# Fitting a Minibinder to the Strands of a Hiyaavirus Adaptor

The starting design was a 64-residue minibinder that lay against the head-to-tail adaptor of Hiyaavirus, pairing two of its strands with strands of the target. Every structure and binding effect described here was computed rather than measured.

Target sequence: MPDAGDQITATLLVSPFDNTTEATLRATKPDGSDLMPTTSTPDEGNTWTAPILLDQAGTWILKWSVVGTGASVEYQEVGVGPGLDYFDPDLRIYATTTDLANFLRSAPPTGAKKLLEDASRKMVGVLLTAVYATDEDGYPSDPKQKKAIADATCAIVEWWGETGDVLGTDGNWTSASAGNVSVSREAGSTVQVGSTQIPWKAWNILTEAKVLPGVVYQR

Starting design: GRRTVTNILTYRGRRDDPAITTTYISPDRPNQEITVTPEVTRHRDGTRTYTITITITWDDDDDQ

Predicted complex (target, then binder):
Amino acid sequence: MPDAGDQITATLLVSPFDNTTEATLRATKPDGSDLMPTTSTPDEGNTWTAPILLDQAGTWILKWSVVGTGASVEYQEVGVGPGLDYFDPDLRIYATTTDLANFLRSAPPTGAKKLLEDASRKMVGVLLTAVYATDEDGYPSDPKQKKAIADATCAIVEWWGETGDVLGTDGNWTSASAGNVSVSREAGSTVQVGSTQIPWKAWNILTEAKVLPGVVYQR
Amino acid sequence: GRRTVTNILTYRGRRDDPAITTTYISPDRPNQEITVTPEVTRHRDGTRTYTITITITWDDDDDQ
């Protein structure tokens, strides 16, 4: 998933095409404002490219409009994550990079801090209805529950690492359908906890430590 | 006849980037077929190039 601050290249191939074919791109930012990047064609209307600077986190909508031969309108949503140096002072971080390295039995990946921040944000949603002792800053105070929440946070990062390469690394991934088409990376077996989806491994860790009651609400 | 449009999204991400998520929103078209091809190229500096290719084919409205 690209992050805020990344530049992407959007490319459209049009068939049929001729010298009347023209393609333009409108990128709608998460705040609702539009970006009209310059489009170019190296091959007389077959291929159209546009660079886009993704300067906001959230959902972007890309609209290709083609006139002339090959006329069409194409829509694509792109999810954009926060920038690398984003800091949320209210966010509790439930696992350190040392915790992650021990959990993975390997050196933590580059950018592990951001992954743990994102996993901790997800863990906040999981813990909304959980029962566990806390300190004055809201962190788990019982050592067994603290370790379980840290390990579950790391399991979320592990789950993302396993799914982060599925798009294009091994050919194992979700196909799109006509109509309301979407392309997304599907995680393996997961559990819905409230409005939050986590891997079964994280759920098992949390229920063994009695952070969660062992009952799963299905959607 | 039969028409084809291919949407390609390419970017260079960090080695620790999470999963790519994108959604193509299709209009209703006769006999539409959609093929999705993801690619990841890892570079020696640890960065990755992600490419998502979505090929859409359908019957043209004047294909009679």
């Amino acid at each position: 998933m690209p992050d805020a601050g990344d530049q992407i290249t959007a490319t459209l191939l049009v068939s049929p095409f001729d010298n009347t074919t023209e393609a333009t791109l409108r990128a709608t930012k998460p705040d609702g404002s539009d970006l009209m990047p310059t489009t170019s064609t190296p091959d007389e209307g077959n291929t159209w490219t546009a660079p886009i600077l993704l300067d906001q986190a959230g959902t972007w909508i890309l609209k290709w409009s083609v006139v002339g031969t090959g006329a069409s309108v194409e829509y694509q949503e792109v999810g954009v994550g926060p920038g690398l140096d984003y800091f949320d002072p209210d966010l509790r971080i439930y696992a350190t990079t040392t915790d992650l390295a021990n959990f993975l039995r390997s050196a933590p990946p580059t950018g592990a801090k951001k992954l743990l921040e994102d996993a901790s944000r997800k863990m906040v949603g999981v813990l909304l209805t959980a029962v566990y002792a806390t300190d004055e800053d809201g962190y788990p105070s019982d050592p067994k529950q603290k370790k379980a929440i840290a390990d579950a946070t790391c399991a979320i990062v592990e789950w993302w690492g396993e799914t982060g390469d599925v798009l294009g690394t091994d050919g194992n991934w979700t196909s799109a359908s006509a109509g309301n088409v979407s392309v997304s990376r599907e995680a393996g077996s997961t559990v819905q906890v409230g409005s939050t989806q986590i891997p079964w491994k994280a759920w098992n860790i949390l229920t063994e430590a009695k952070v969660l009651p062992g009952v799963v609400y299905q959607r | 006849g039969r028409r084809t449009v291919t949407n390609i999204l390419t970017y260079r991400g960090r080695r620790d980037d999470p999963a790519i998520t994108t959604t193509y929103i299709s209009p209703d078209r006769p006999n539409q077929e959609i093929t999705v091809t993801p690619e990841v190229t890892r570079h020696r500096d640890g960065t990755r190039t992600y490419t998502i290719t979505i090929t859409i084919t359908w019957d043209d409205d004047d294909d009679q």

The binder's first strand followed the target from Thr9 to Ser15, with binder Val5, Ile8, Leu9 and Tyr11 supplying side-chain packing. Its second strand ran along target Tyr75 to Gly79, and the intervening loop met the target's amino terminus. Binder arginines formed salt bridges with target Asp3, Glu74 and Asp165.

## 1. Positions 24 and 25

Replacing tyrosine 24 with methionine and isoleucine 25 with glutamine was predicted to weaken binding. In the starting binder, Tyr24 hydrogen-bonded to target Glu74, while Ile25 rested against target Tyr75 and Glu77. The variant could not be placed reliably, so the loss of a hydroxyl and a branched nonpolar group is only a plausible cause.

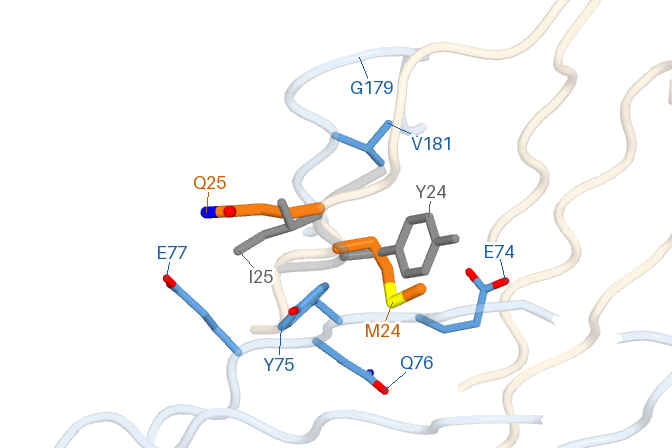
Tyrosine 24 to methionine and isoleucine 25 to glutamine, with old side chains gray, new ones orange, and target residues, including Glu74, Tyr75 and Glu77, blue. Throughout, dashed lines are the polar contacts of just the one model drawn; only those that persist from model to model count as bonds in the text.

## 2. Positions 20 and 25

A variant with isoleucine 20 to proline and isoleucine 25 to proline scored below the starting design. Binder Ile20 had only grazed target Met1, whereas Ile25 shared a backbone hydrogen bond with target Tyr75. Proline lacks an amide hydrogen and restricts the backbone, which may have disturbed pairing, but no dependable arrangement emerged to implicate either replacement.

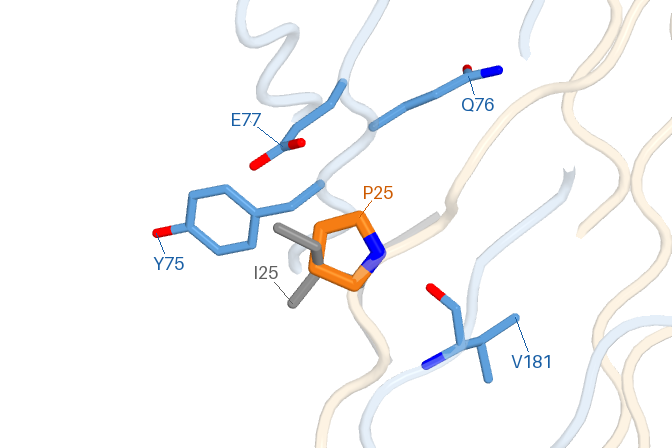
Isoleucine 25 to proline, overlaid on the earlier pose beside target Tyr75, Gln76 and Glu77.

## 3. Position 22

Threonine 22 to arginine was computed to be favorable, and this variant became the current lead. The threonine had hydrogen-bonded to target Gln76 and the backbone of Glu77; the arginine paired with Glu77 backbone to backbone.

The binder shifted, so that its residues 20, 22 and 24 took over the pairing with target Gly79, Glu77 and Tyr75 from residues 21, 23 and 25. This new register may explain the gain, which came although binder Tyr24 lost its bond to target Glu74.

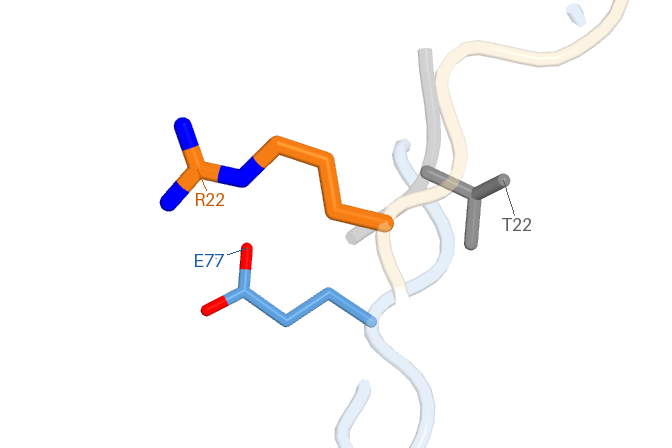
Threonine 22 to arginine, beside target Glu77.

## 4. Positions 24 and 39

Together, tyrosine 24 to phenylalanine and glutamate 39 to methionine were predicted to be deleterious. The binder's ring stayed against target Tyr75 and also reached Glu77, while position 39 had no stable partner in either form. Binder Pro18 lost its backbone bond to target Met1 as the pose moved, a possible cost that this variant could not assign to either replacement.

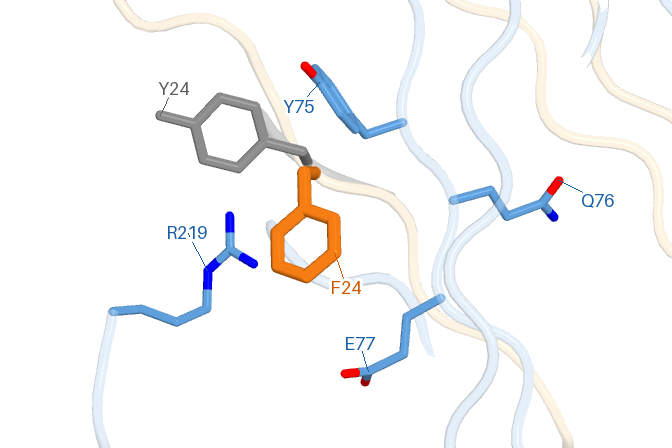
Tyrosine 24 to phenylalanine, with target Tyr75, Gln76 and Glu77.

## 5. Position 19

With alanine 19 to lysine, the design scored below the current lead. The small alanine had brushed target Met1 and Pro2, but the lysine found no lasting contact. Binder Arg15 exchanged its salt bridge with target Asp3 for contacts with target Trp160, and binder Pro18 released target Met1. A long, charged side chain apparently unsettled this loop.

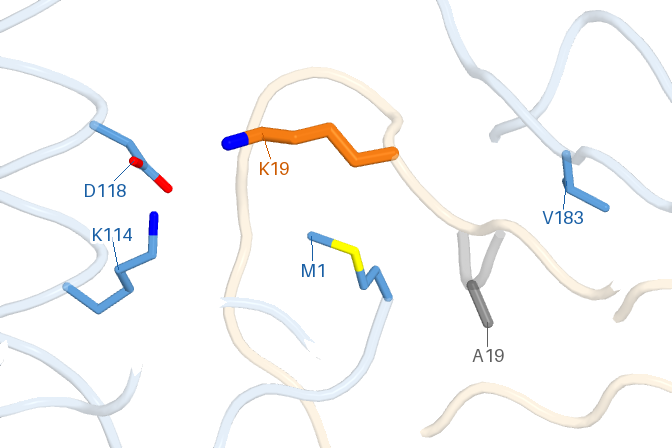
Alanine 19 to lysine, with target Met1, Lys114 and Asp118.

## 6. Positions 39 and 42

Glutamate 39 to lysine combined with arginine 42 to methionine was computed to be strongly unfavorable. Binder Glu39 had no regular target partner, while Arg42 lay against target Asp165. Removing a positive charge beside that carboxylate could have mattered, as could the charge reversal at 39; the modelled complex was too uncertain to say.

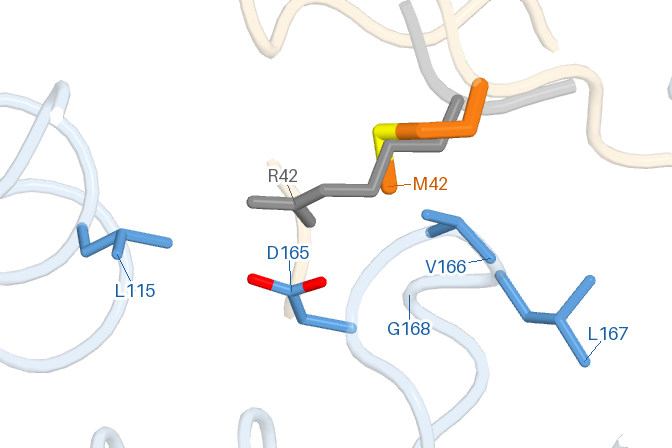
Arginine 42 to methionine, overlaid on the earlier pose near target Asp165, Val166 and Leu167.

## 7. Positions 17 and 33

Aspartate 17 to glutamate and glutamate 33 to glutamine were jointly predicted to strengthen binding, and both were carried forward. Binder residue 17 kept its backbone bond to target Met1, and residue 33 remained without a steady partner.

The differences appeared along the first strand. Binder Val5 and Ile8 gained packing against target Leu12 and Leu13, respectively, and binder Arg3 replaced Thr4 in bonding to the backbone of target Ser15. Any benefit therefore seems to have been indirect.

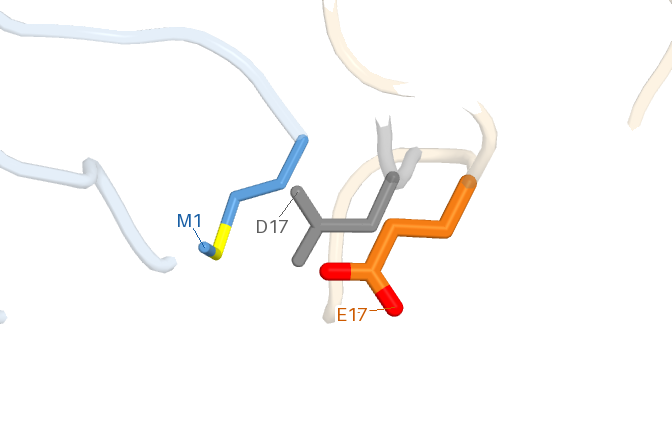
Aspartate 17 to glutamate, next to target Met1.

## 8. Position 54

The variant carrying isoleucine 54 to serine scored far below the current lead. Both side chains merely skimmed target Gln76, yet binder Arg3 lost its contacts with target Ser15 and Gly70. Isoleucine favors strands and packs well, so a small polar replacement in the fourth strand may have undermined the binder's own sheet.

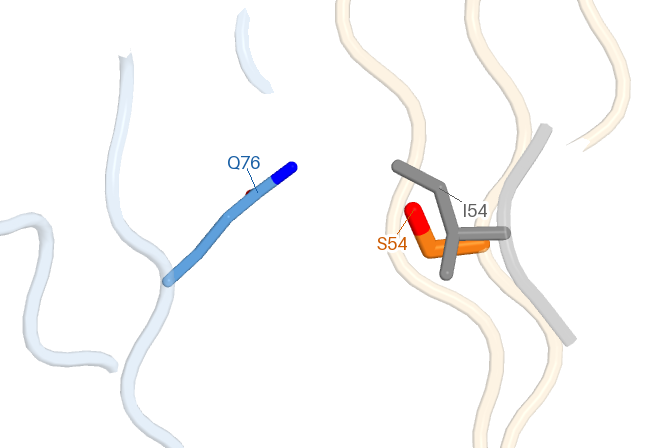
Isoleucine 54 to serine, near target Gln76.

## 9. Positions 15 and 20

Arginine 15 to glutamate, made with isoleucine 20 to phenylalanine, was predicted to be very harmful. Binder Arg15 had formed a salt bridge with target Asp3, and binder Ile20 had paired with the backbone of target Gly79. Repulsion between carboxylates is a reasonable suspicion, but without a trustworthy pose, crowding by the ring cannot be excluded.

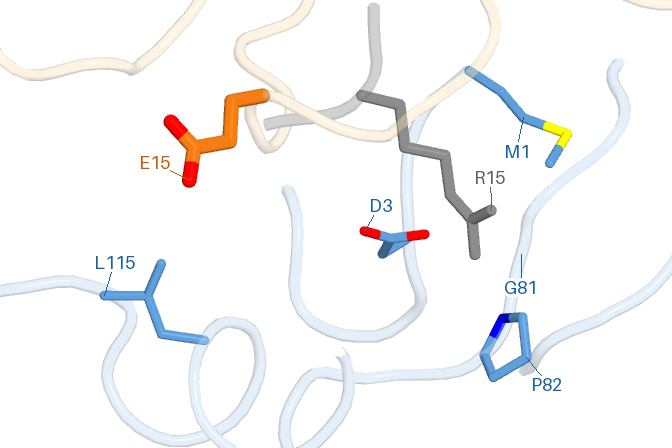
Arginine 15 to glutamate, overlaid on the earlier pose near target Met1 and Asp3.

## 10. Position 9

Changing leucine 9 to methionine was computed to be unfavorable. The leucine had nestled against target Ile8 and Ala10; the methionine retained Ile8 but traded Ala10 for Val78. A branched side chain may suit this nonpolar patch better than a flexible one, although contacts also changed elsewhere.

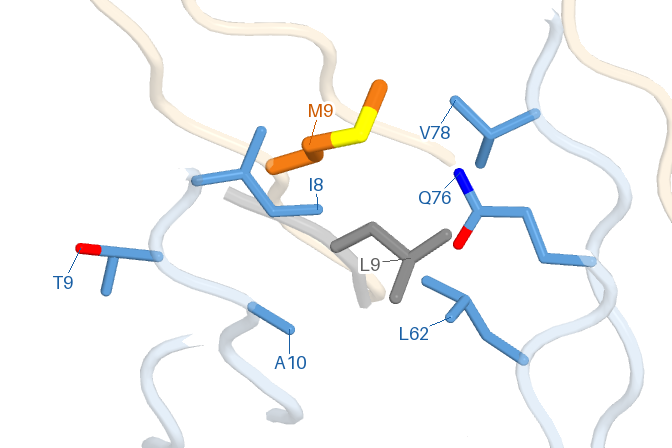
Leucine 9 to methionine, among target Ile8, Ala10 and Val78.

## 11. Position 44

Arginine 44 to tryptophan was predicted to weaken binding. Neither residue engaged the target consistently from this loop. In the shifted complex, binder Ile8 left target Leu13 while binder Arg15 gained target Pro82 and Leu84. These mixed changes offered no clear explanation.

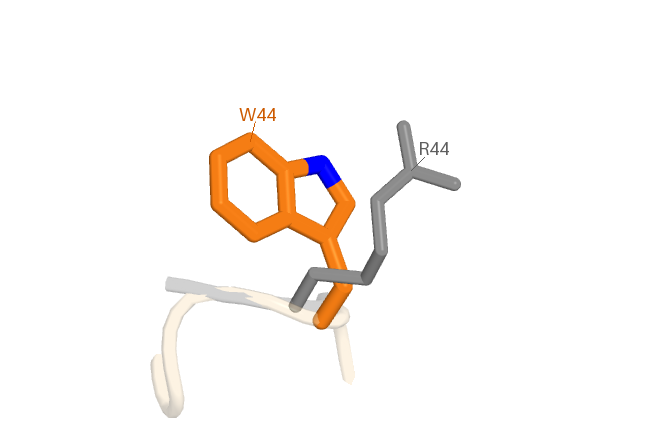
Arginine 44 to tryptophan, with no target residue near enough to draw.

## 12. Position 24

On its own, tyrosine 24 to phenylalanine was predicted to be neutral, and the current lead kept its tyrosine. The new ring still leaned on target Glu77, but lost the hydrogen bond to it and the contacts with target Tyr75. The hydroxyl thus appeared dispensable. This casts suspicion on the methionine in variant 4, although that variant came from an earlier lead.

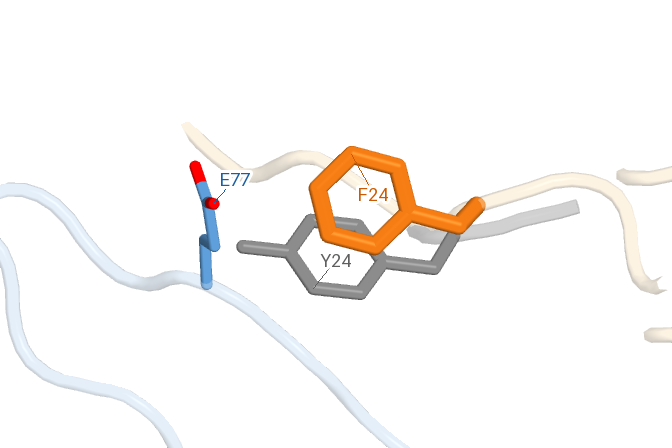
Tyrosine 24 to phenylalanine, beside target Glu77.

## 13. Positions 7 and 17

The pair asparagine 7 to aspartate and glutamate 17 to aspartate scored below the current lead. Binder Asn7 had packed against target Leu12, whereas Asp7 made only glancing contacts. Binder residue 17 still bonded to the backbone of target Met1, but binder Val5 lost target Leu12. A charge beside that nonpolar residue may have been costly, though the reversal at 17 could also have contributed.

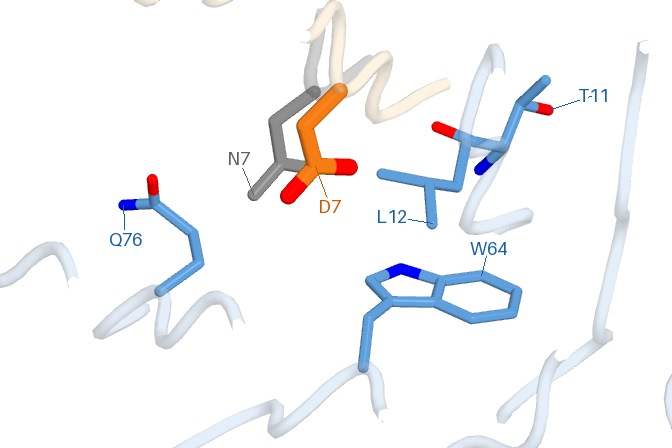
Asparagine 7 to aspartate, with target Thr11, Leu12, Trp64 and Gln76.

## 14. Positions 7 and 38

Asparagine 7 to glutamine with proline 38 to threonine was predicted to be beneficial, and both entered the current lead. Where the asparagine had touched target Leu12, the longer, still neutral glutamine hydrogen-bonded to the backbone of target Tyr75 and lay against Gln76. Binder Leu9 also gained target Val78.

Binder Thr38 only grazed target Ser177, but replacing a proline that lacked steady target contacts may have regularized the third strand. The two contributions were not separated.

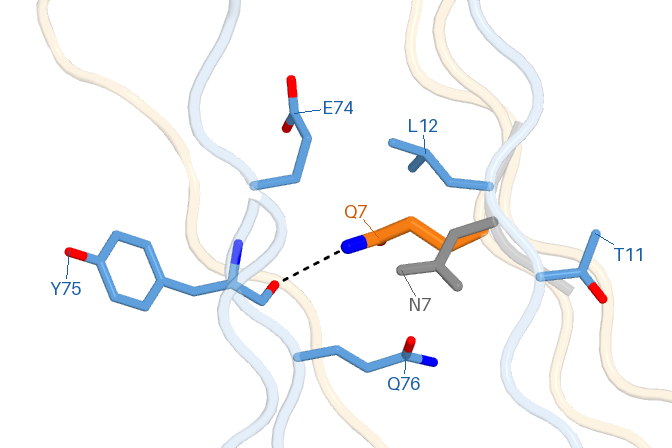
Asparagine 7 to glutamine, with target Leu12, Tyr75 and Gln76.

## 15. Positions 25 and 32

Isoleucine 25 to proline plus glutamine 32 to glutamate scored about level with the current lead and was not adopted. Neither binder position held the target before or after, though some packing changed elsewhere. Residue 25 had left the strand pairing since variant 2, which may explain why proline was tolerated here; position 20 was also untouched this time.

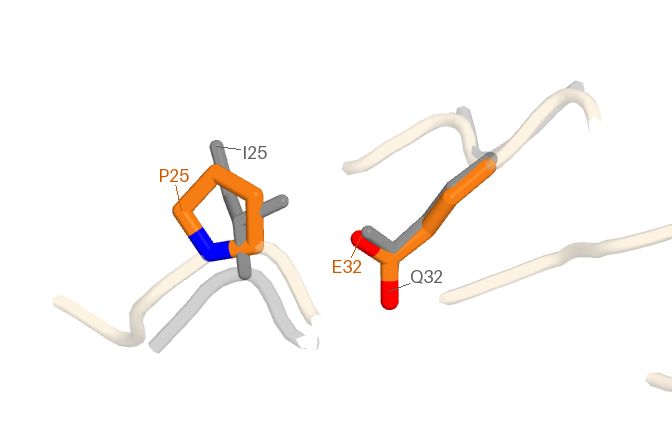
Isoleucine 25 to proline and glutamine 32 to glutamate, with no target residue within drawing range.

## The resulting design and the target's preferences

Variant 14 was the best design and scored far above the start. It carried asparagine 7 to glutamine, aspartate 17 to glutamate, threonine 22 to arginine, glutamate 33 to glutamine and proline 38 to threonine.

Final design: GRRTVTQILTYRGRRDEPAITRTYISPDRPNQQITVTTEVTRHRDGTRTYTITITITWDDDDDQ

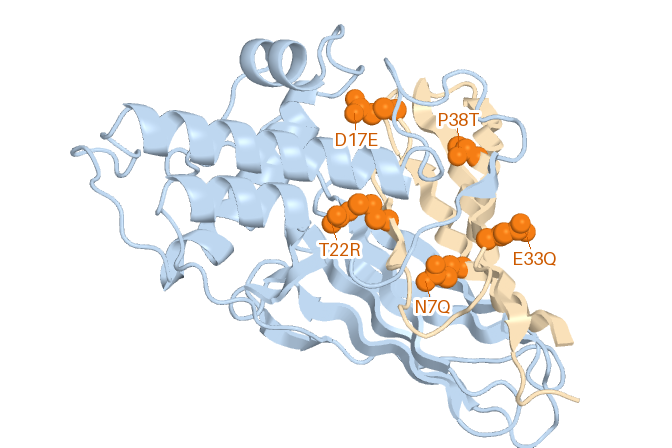
The final complex, with the target pale blue, the binder pale orange, and side chains that differ from the start as orange spheres.

The predictions favor a binder that pairs its backbone with two target strands, using residues 4, 6, 8 and 10 along target Ser15 to Thr9, and residues 20 and 22 opposite target Gly79 and Glu77. On the binder's first strand, they favor nonpolar packing at 5 and 8, leucine at 9 and probably a long neutral amide at 7, flanked by the hydrogen bonds of Arg3 and Tyr11. On the second, they favor arginine at 22 and an aromatic ring at 24, both against target Glu77. Binder Arg15 and Arg29 complement target Asp3 and Glu74.

The predictions disfavor methionine at binder position 9, lysine at 19 and, with less certainty because these came in pairs, acids at 7 or 15, proline at 20 and the loss of Arg42. They also favor keeping binder Arg44 and especially Ile54, even though neither has much contact with the target.